# Shaping a minibinder to the strands of PqqD

The target is coenzyme PQQ synthesis protein D (PqqD) from Candidatus Daviesbacteria: MKYKINKGFITQKIGGKVTIFAGEESTLFTLNDTGAYIFQGIKLGWDKEKIISKLISIYDITEADAKKDLKLFIETLLEKNILAVK

The starting design is a helical minibinder of 93 residues: MSELERLLNEMNERIQRALEEAKRKGDYERLEREVFRIADEVLGRASPKMQAQFLAFLVLVAGELEDPFLRRAFEEYVRRKDPEAYEKEMRRR

In silico complex, binder last:
């Protein structure tokens, strides 16, 4: 992926919830199941095609919907400054 | 990995294990004691700044938890350790 996770964002899983905590701002962003899976793929260095393929397989959705979900998720994380372009 | 991230990871892994044990045994009174014990141990190793960040994390994440016993344990811990942070978050909700 052409994106990197910015410093200062801490991923935590507790009680079945996956969250991203910004320690300096004391703010929390909670991921849904799809978002948590995408974020894990980004952390593992998966390219876009691999993430899309996994979303199709795991969630039994169309390629078009998987592409849309990934695009929206990335845009959200860019807006929150959790991701940045490499 | 930041020191705060390491401390949060350690705490959350230990608390998750305590939660699973509490579910298996049906012993939620022990869950609160374990949460307090684990949180105290981790806080004792944190700087004052990190303690504040840690407590902010606990009360914020508690609002996202579906498990009512874990939510109560996190909220009660923060209420005791930093009543101002607790009240600020309850007012925001």

The site lies on the target's strands and adjoining loops, between Ile10 and Thr30. It offers nonpolar side chains at Ile10, Ile14, Phe21 and Leu28, hydrogen-bonding groups at Gln12, Gly15, Gly23 and Thr30, and charges at Lys17 and Glu24. The binder meets it with helices 1, 3 and 4 and the loop after helix 3.

Every structure and binding effect here, however plausible, is a prediction rather than a measurement. Each candidate is built on the running best and compared with it, beginning with the starting design.

## Helix 3 and the loop that follows

The first candidate, with serine in place of Val61 in helix 3, is predicted to bind about as strongly as the running best. Valine rests against the target's Leu28, whereas the smaller, polar serine only grazes it. That contact seems to contribute little here, and valine stays.

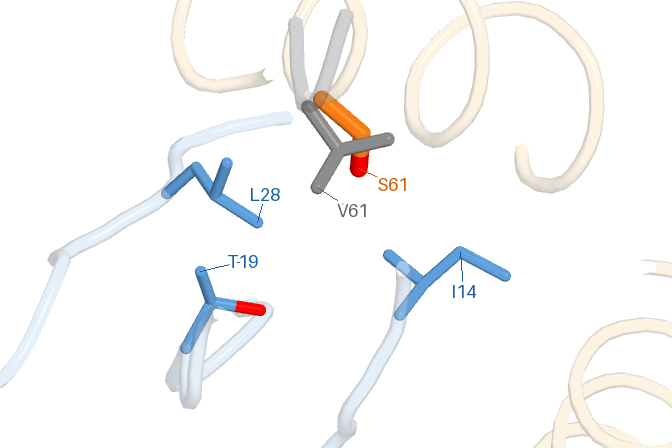
Serine in place of Val61 near the target's Ile14, Thr19 and Leu28, with the old side chain gray, the new one orange and target residues blue. These views use one predicted model apiece and draw its polar contacts as dashes; the discussion ignores those that don't recur across predictions.

For arginine in place of Glu66 in the loop, predicted binding points sharply downward. Glutamate lies along the target's Lys17 and forms a salt bridge with it, while the arginine variant has no reliable modelled pose. Setting one positive charge against another is the likely trouble, and the swap is dropped.

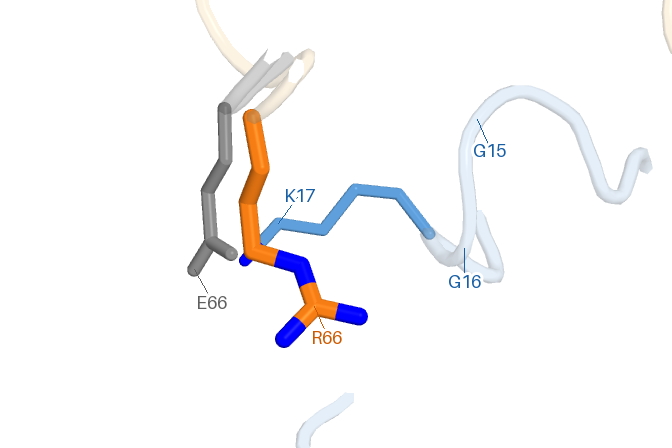
Arginine in place of Glu66, overlaid on the earlier pose, with the target's Gly15, Gly16 and Lys17.

Think of valine in place of Leu65 in the loop, together with leucine in place of Phe74 in helix 4, as a large downgrade to predicted binding. Both original residues touch the target's Ile14, and the variant cannot be placed with confidence. Shrinking both may leave Ile14 poorly covered, though neither swap can be blamed alone. Neither is kept.

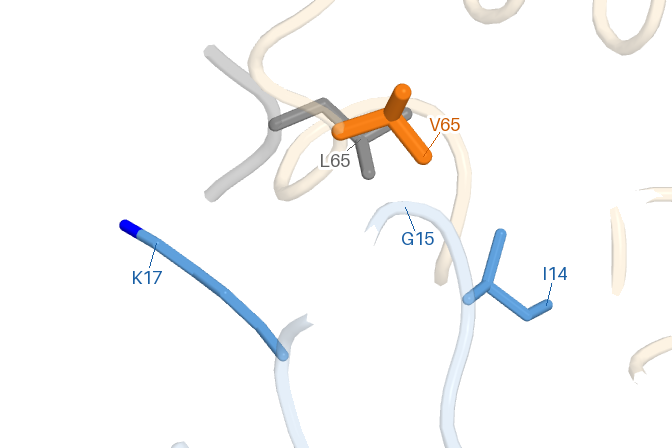
Valine in place of Leu65, with the target's Ile14, Gly15 and Lys17.

## Helices 1 and 4 along the strands

If helix 1 takes phenylalanine in place of Glu5 and arginine in place of Leu8, predicted binding falls steeply. Glu5 leans on the target's Ile10, and Leu8 on Ile10 and Gln12. No trustworthy pose emerges after the swaps. A charge in leucine's nonpolar niche could be responsible, as could crowding by the new ring, and both are discarded.

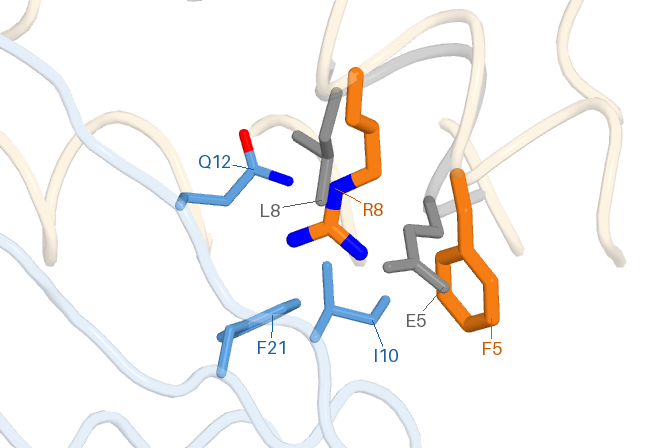
Phenylalanine in place of Glu5 and arginine in place of Leu8, overlaid on the earlier pose, with the target's Ile10, Gln12 and Phe21.

The verdict on aspartate in place of Glu75 in helix 4 is improved predicted binding. The swap shortens the side chain and keeps its charge. Neither residue holds a lasting contact with the target, so the contacts do not explain the gain. This candidate becomes the running best.

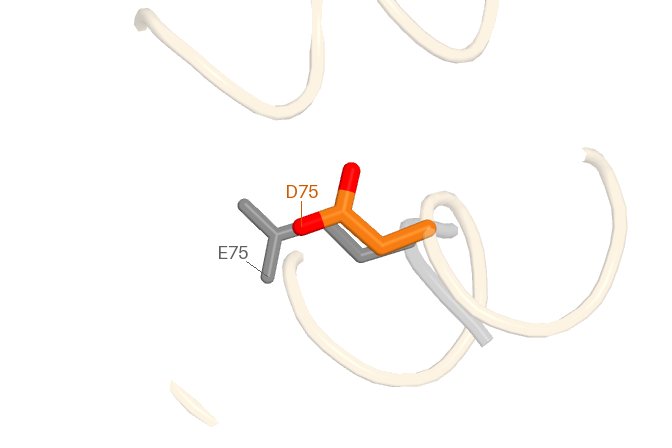
Aspartate in place of Glu75, with no target residue close enough to draw.

With isoleucine in place of Phe74, the next candidate looks like a worse binder than the running best in the model. The ring reaches the target's Ile14, but isoleucine makes no consistent contact. Elsewhere, the binder's Leu65 shifts from Gly15 to Ile14, and its Arg92 hydrogen-bonds to the backbone of the target's Ser26. These additions apparently fail to compensate in this design, so phenylalanine stays.

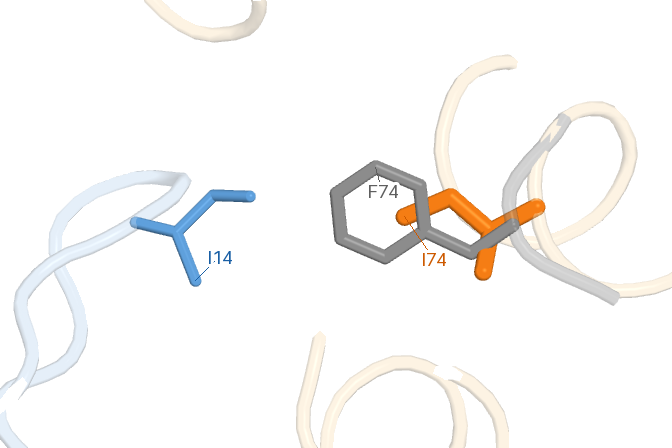
Isoleucine in place of Phe74, with the target's Ile14.

A candidate with threonine in place of Phe57 in helix 3 and tryptophan in place of Phe74 is predicted to bind far less strongly. Phe57 spans the target's Gln12, Phe21 and Leu28, and Phe74 meets Ile14; the variant finds no convincing pose. Threonine may leave a hollow, or tryptophan may be too bulky. The pair is set aside with that question open.

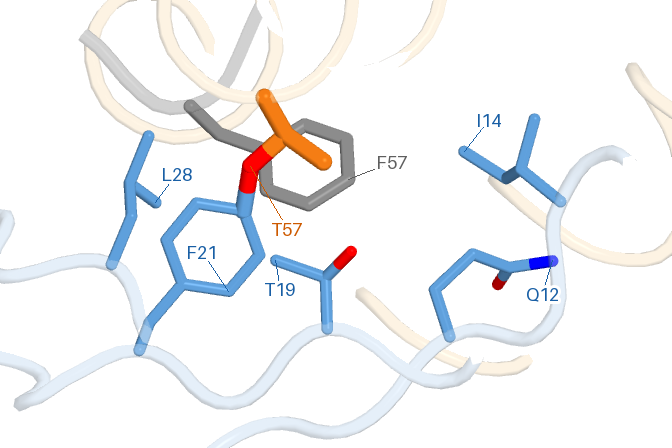
Threonine in place of Phe57, with the target's Gln12, Ile14, Thr19, Phe21 and Leu28.

## Around Lys17 and Ile14, and out to helix 5

For aspartate in place of Glu66, the predicted direction is upward. The shorter acid keeps the salt bridge to the target's Lys17 without lying along its side chain, and the binder's Val61 now reaches Ile14. Aspartate may let the surfaces settle closer while preserving the charge pairing that arginine removes. It joins Asp75 in the running best.

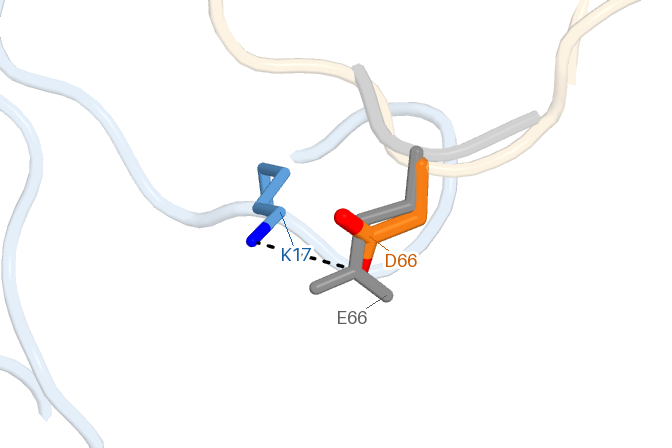
Aspartate in place of Glu66, with the target's Lys17.

Think of phenylalanine in place of Tyr86 in helix 5 as a neutral swap for predicted binding. It removes a hydroxyl from a ring that has no persistent contact with the target before or after. The binder's Val61 loses touch with Ile14 at no clear cost, so that contact alone probably does not explain the previous gain. Tyrosine remains.

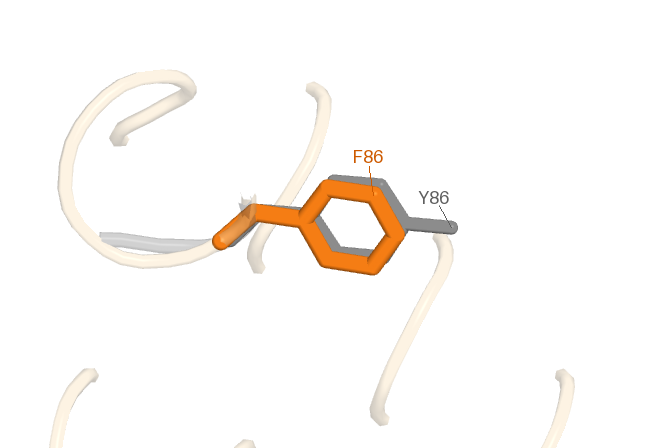
Phenylalanine in place of Tyr86, with no target residue close enough to draw.

Put asparagine in place of Leu65, and predicted binding drops a long way. Leucine sits against the target's Gly15, while asparagine hydrogen-bonds to the backbone of Ile14. The binder's Leu8 moves from Phe21 to Ile10, and Ile14 gains the binder's Phe57 but loses its Ile15. A new hydrogen bond seems a poor trade for leucine's nonpolar bulk, so leucine is retained.

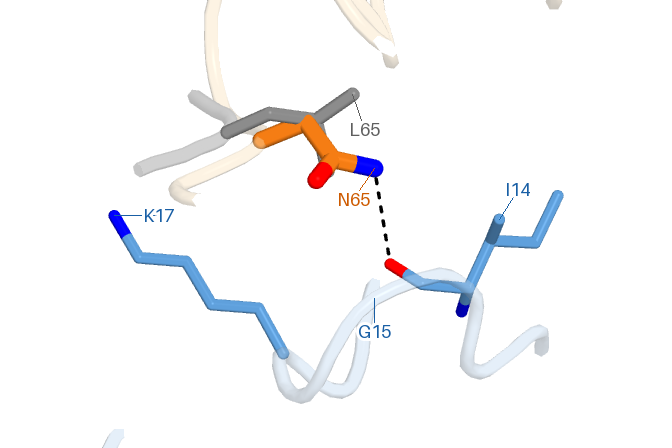
Asparagine in place of Leu65, with the target's Ile14, Gly15 and Lys17.

The verdict on aspartate in place of Val61 is greatly reduced predicted binding. Valine now nestles between the target's Ile14 and Leu28, and the aspartate variant has no dependable pose. Since serine was tolerated earlier, the likely problem is burying a charge among nonpolar groups, where it must shed water without gaining a partner. Valine stays.

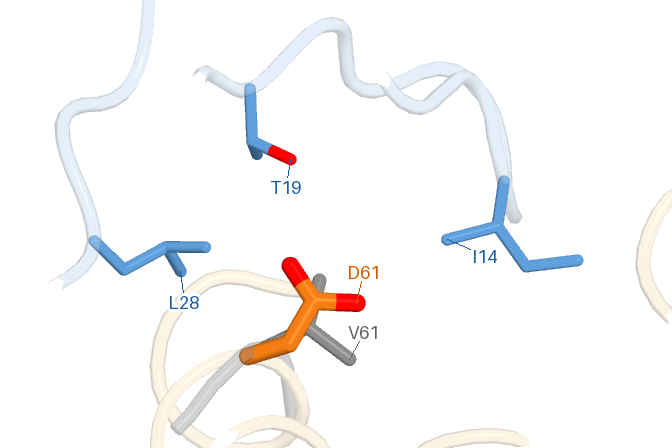
Aspartate in place of Val61, overlaid on the earlier pose, with the target's Ile14, Thr19 and Leu28.

## Helix 1 beside Gln12 and Gly15

With leucines in place of both Asn12 and Gln16, the candidate looks like a much worse binder in the model. The binder's Asn12 hydrogen-bonds to the target's Gln12 and touches Ile14, and its Gln16 bonds to the Gly15 backbone. Leu12 still touches both neighbors but cannot make the bond, and Leu16 loses contact.

The binder's Ile15 and Phe74 also let go of Ile14, although Leu65 moves there from Gly15 and Arg92 bonds to the Ser26 backbone. The lost hydrogen bonds may have helped align helix 1, but their separate roles are unresolved. Neither leucine is kept.

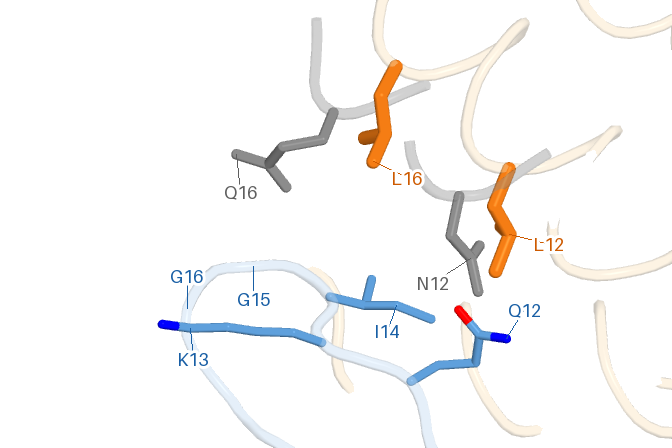
Leucines in place of Asn12 and Gln16, with the target's Gln12, Lys13, Ile14, Gly15 and Gly16.

A candidate with aspartate in place of Gln16 and methionine in place of Phe54 in helix 3 is predicted to bind more strongly. Asp16 keeps the hydrogen bond to the target's Gly15 backbone and adds contact with Ile14, which the binder's Phe57 now reaches too. Position 54 has no regular target contact with either side chain. Closer packing around Ile14 may help, but neither swap can take sole credit. Both enter the running best.

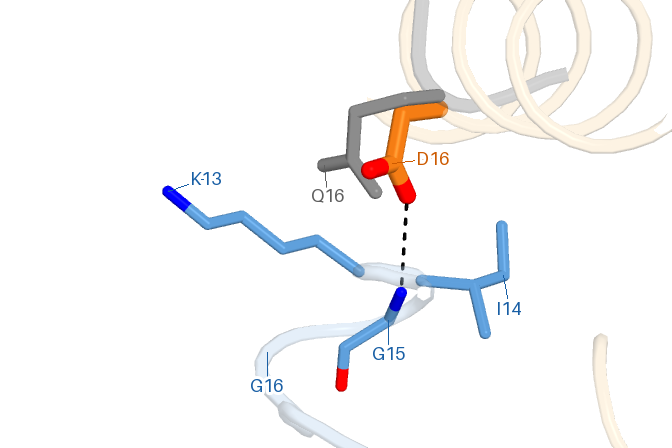
Aspartate in place of Gln16, with the target's Lys13, Ile14, Gly15 and Gly16.

## The binder's outskirts

For histidine in place of Phe69 in helix 4 and isoleucine in place of Ala85 in helix 5, predicted binding moves in no clear direction. Neither position engages the target before or after. The binder's Arg92 bonds to the backbone of the target's Ser26 without evident benefit, and the running best is unchanged.

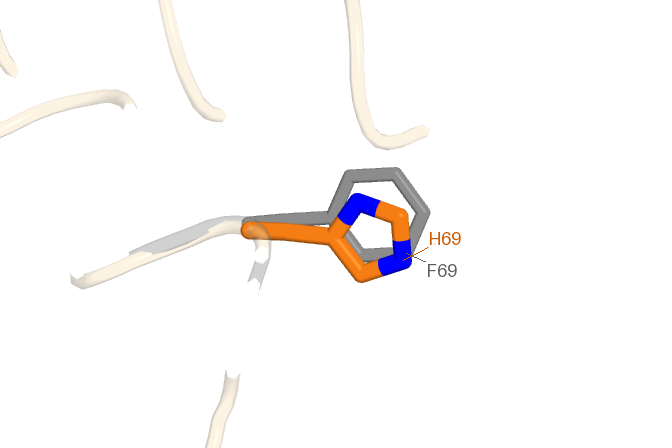
Histidine in place of Phe69, with no target residue close enough to draw.

Think of glutamate in place of Ala52 in helix 3 as neutral for predicted binding. Neither residue makes sustained contact with the target, so the added charge presumably finds nothing there to pair with or repel. Alanine stays.

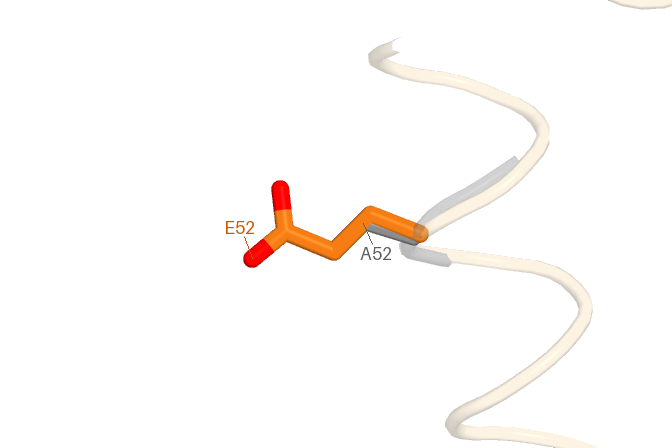
Glutamate in place of Ala52, with no target residue close enough to draw.

## The surface from Ile14 to Thr30

If isoleucine goes in place of Phe74 again, now on the updated design, predicted binding stays about flat. Isoleucine only brushes the target's Ile14, where the ring makes fuller contact. The binder's Phe57 also leaves Ile14, while its Asn9 gains a backbone hydrogen bond with the target's Gln12. This swap hurt earlier, so the ring's value seems to depend on the surrounding design. Phenylalanine is retained.

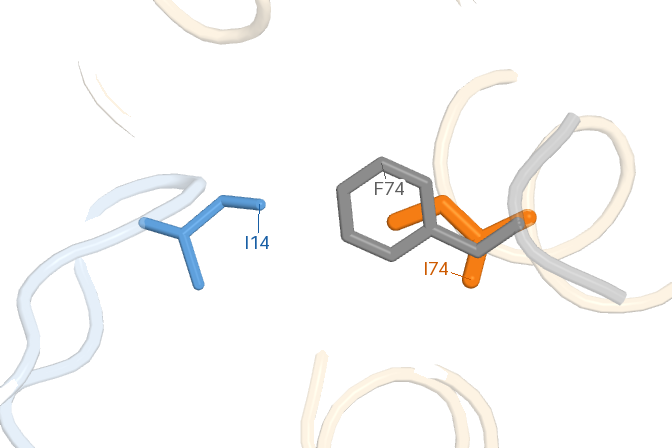
Isoleucine in place of Phe74, with the target's Ile14.

The verdict on isoleucine in place of Val61 is essentially unchanged predicted binding. Both side chains touch the target's Ile14 and Leu28, so the extra carbon appears to fit without adding anything useful. Valine remains.

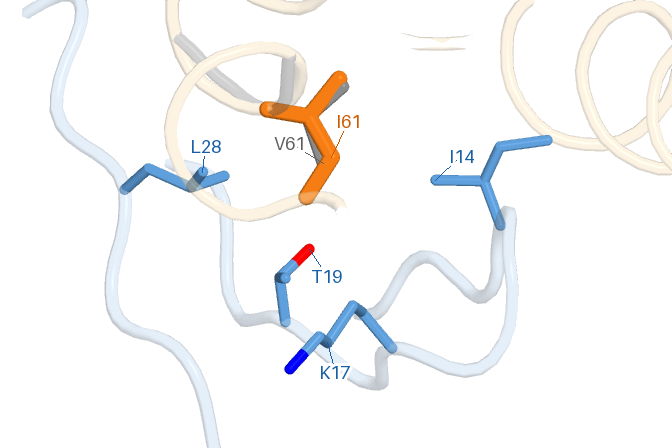
Isoleucine in place of Val61, with the target's Ile14, Lys17, Thr19 and Leu28.

With tyrosine in place of Asp16 and aspartate in place of Glu64 in helix 3, the candidate looks like a worse binder in the model. Tyrosine gives up the hydrogen bond to the target's Gly15 and only skims Ile14. Asp64 keeps the bond to the target's Thr30 and also rests against it. The losses at position 16 are the likelier cause, though the swaps are not tested separately. Neither is adopted.

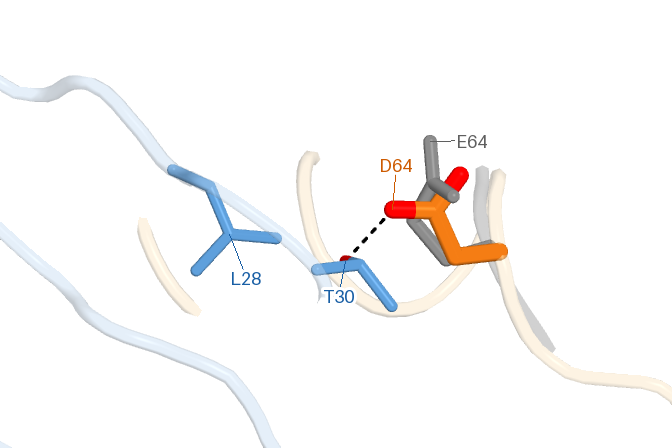
Aspartate in place of Glu64, with the target's Leu28 and Thr30.

## What PqqD wants from a binder

The best design overall carries Asp16, Met54, Asp66 and Asp75. It has a confidently modelled interface and is predicted to bind far better than the starting design.

Its sequence is: MSELERLLNEMNERIDRALEEAKRKGDYERLEREVFRIADEVLGRASPKMQAQMLAFLVLVAGELDDPFLRRAFDEYVRRKDPEAYEKEMRRR

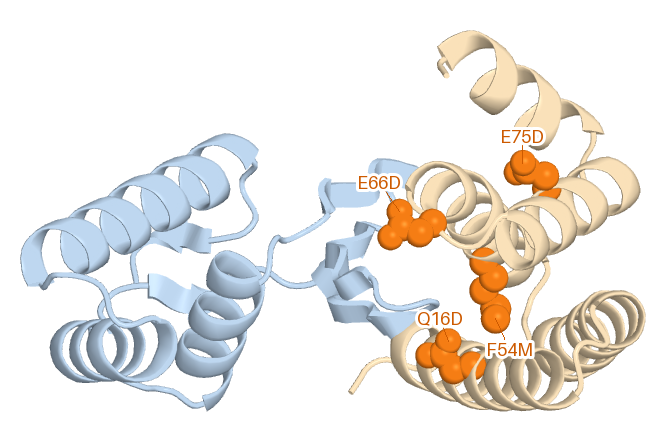
The whole final complex, with the target pale blue, the binder pale orange and side chains that differ from the start as orange spheres.

The predictions favor nonpolar cover over the target's Ile14, Phe21 and Leu28. The binder's Phe57 spans this patch, with Leu8, Ile15, Leu60, Val61, Leu70 and Phe74 around it and leucine in the loop at 65. Position 61 accepts valine, isoleucine or serine, and the ring at 74 is dispensable in one design but not in another.

Around the patch, they favor short polar side chains: Asp66 facing the target's Lys17, Asp16 bonding to the Gly15 backbone, and Asn12 bonding to Gln12, though the evidence at 12 and 16 comes from paired swaps. The binder's Asn9, Lys49, Gln53 and Glu64 meet the target's Gln12, Glu24, Gly23 and Thr30 respectively, but none is tested alone. Asp75 is also favored, for reasons the contacts do not reveal.

The predictions argue against a positive charge at binder position 66, an acid at 61 and asparagine at 65. More tentatively, they discourage charging Leu8, shrinking Phe57, or trading the hydrogen bonds of helix 1 for hydrophobic bulk.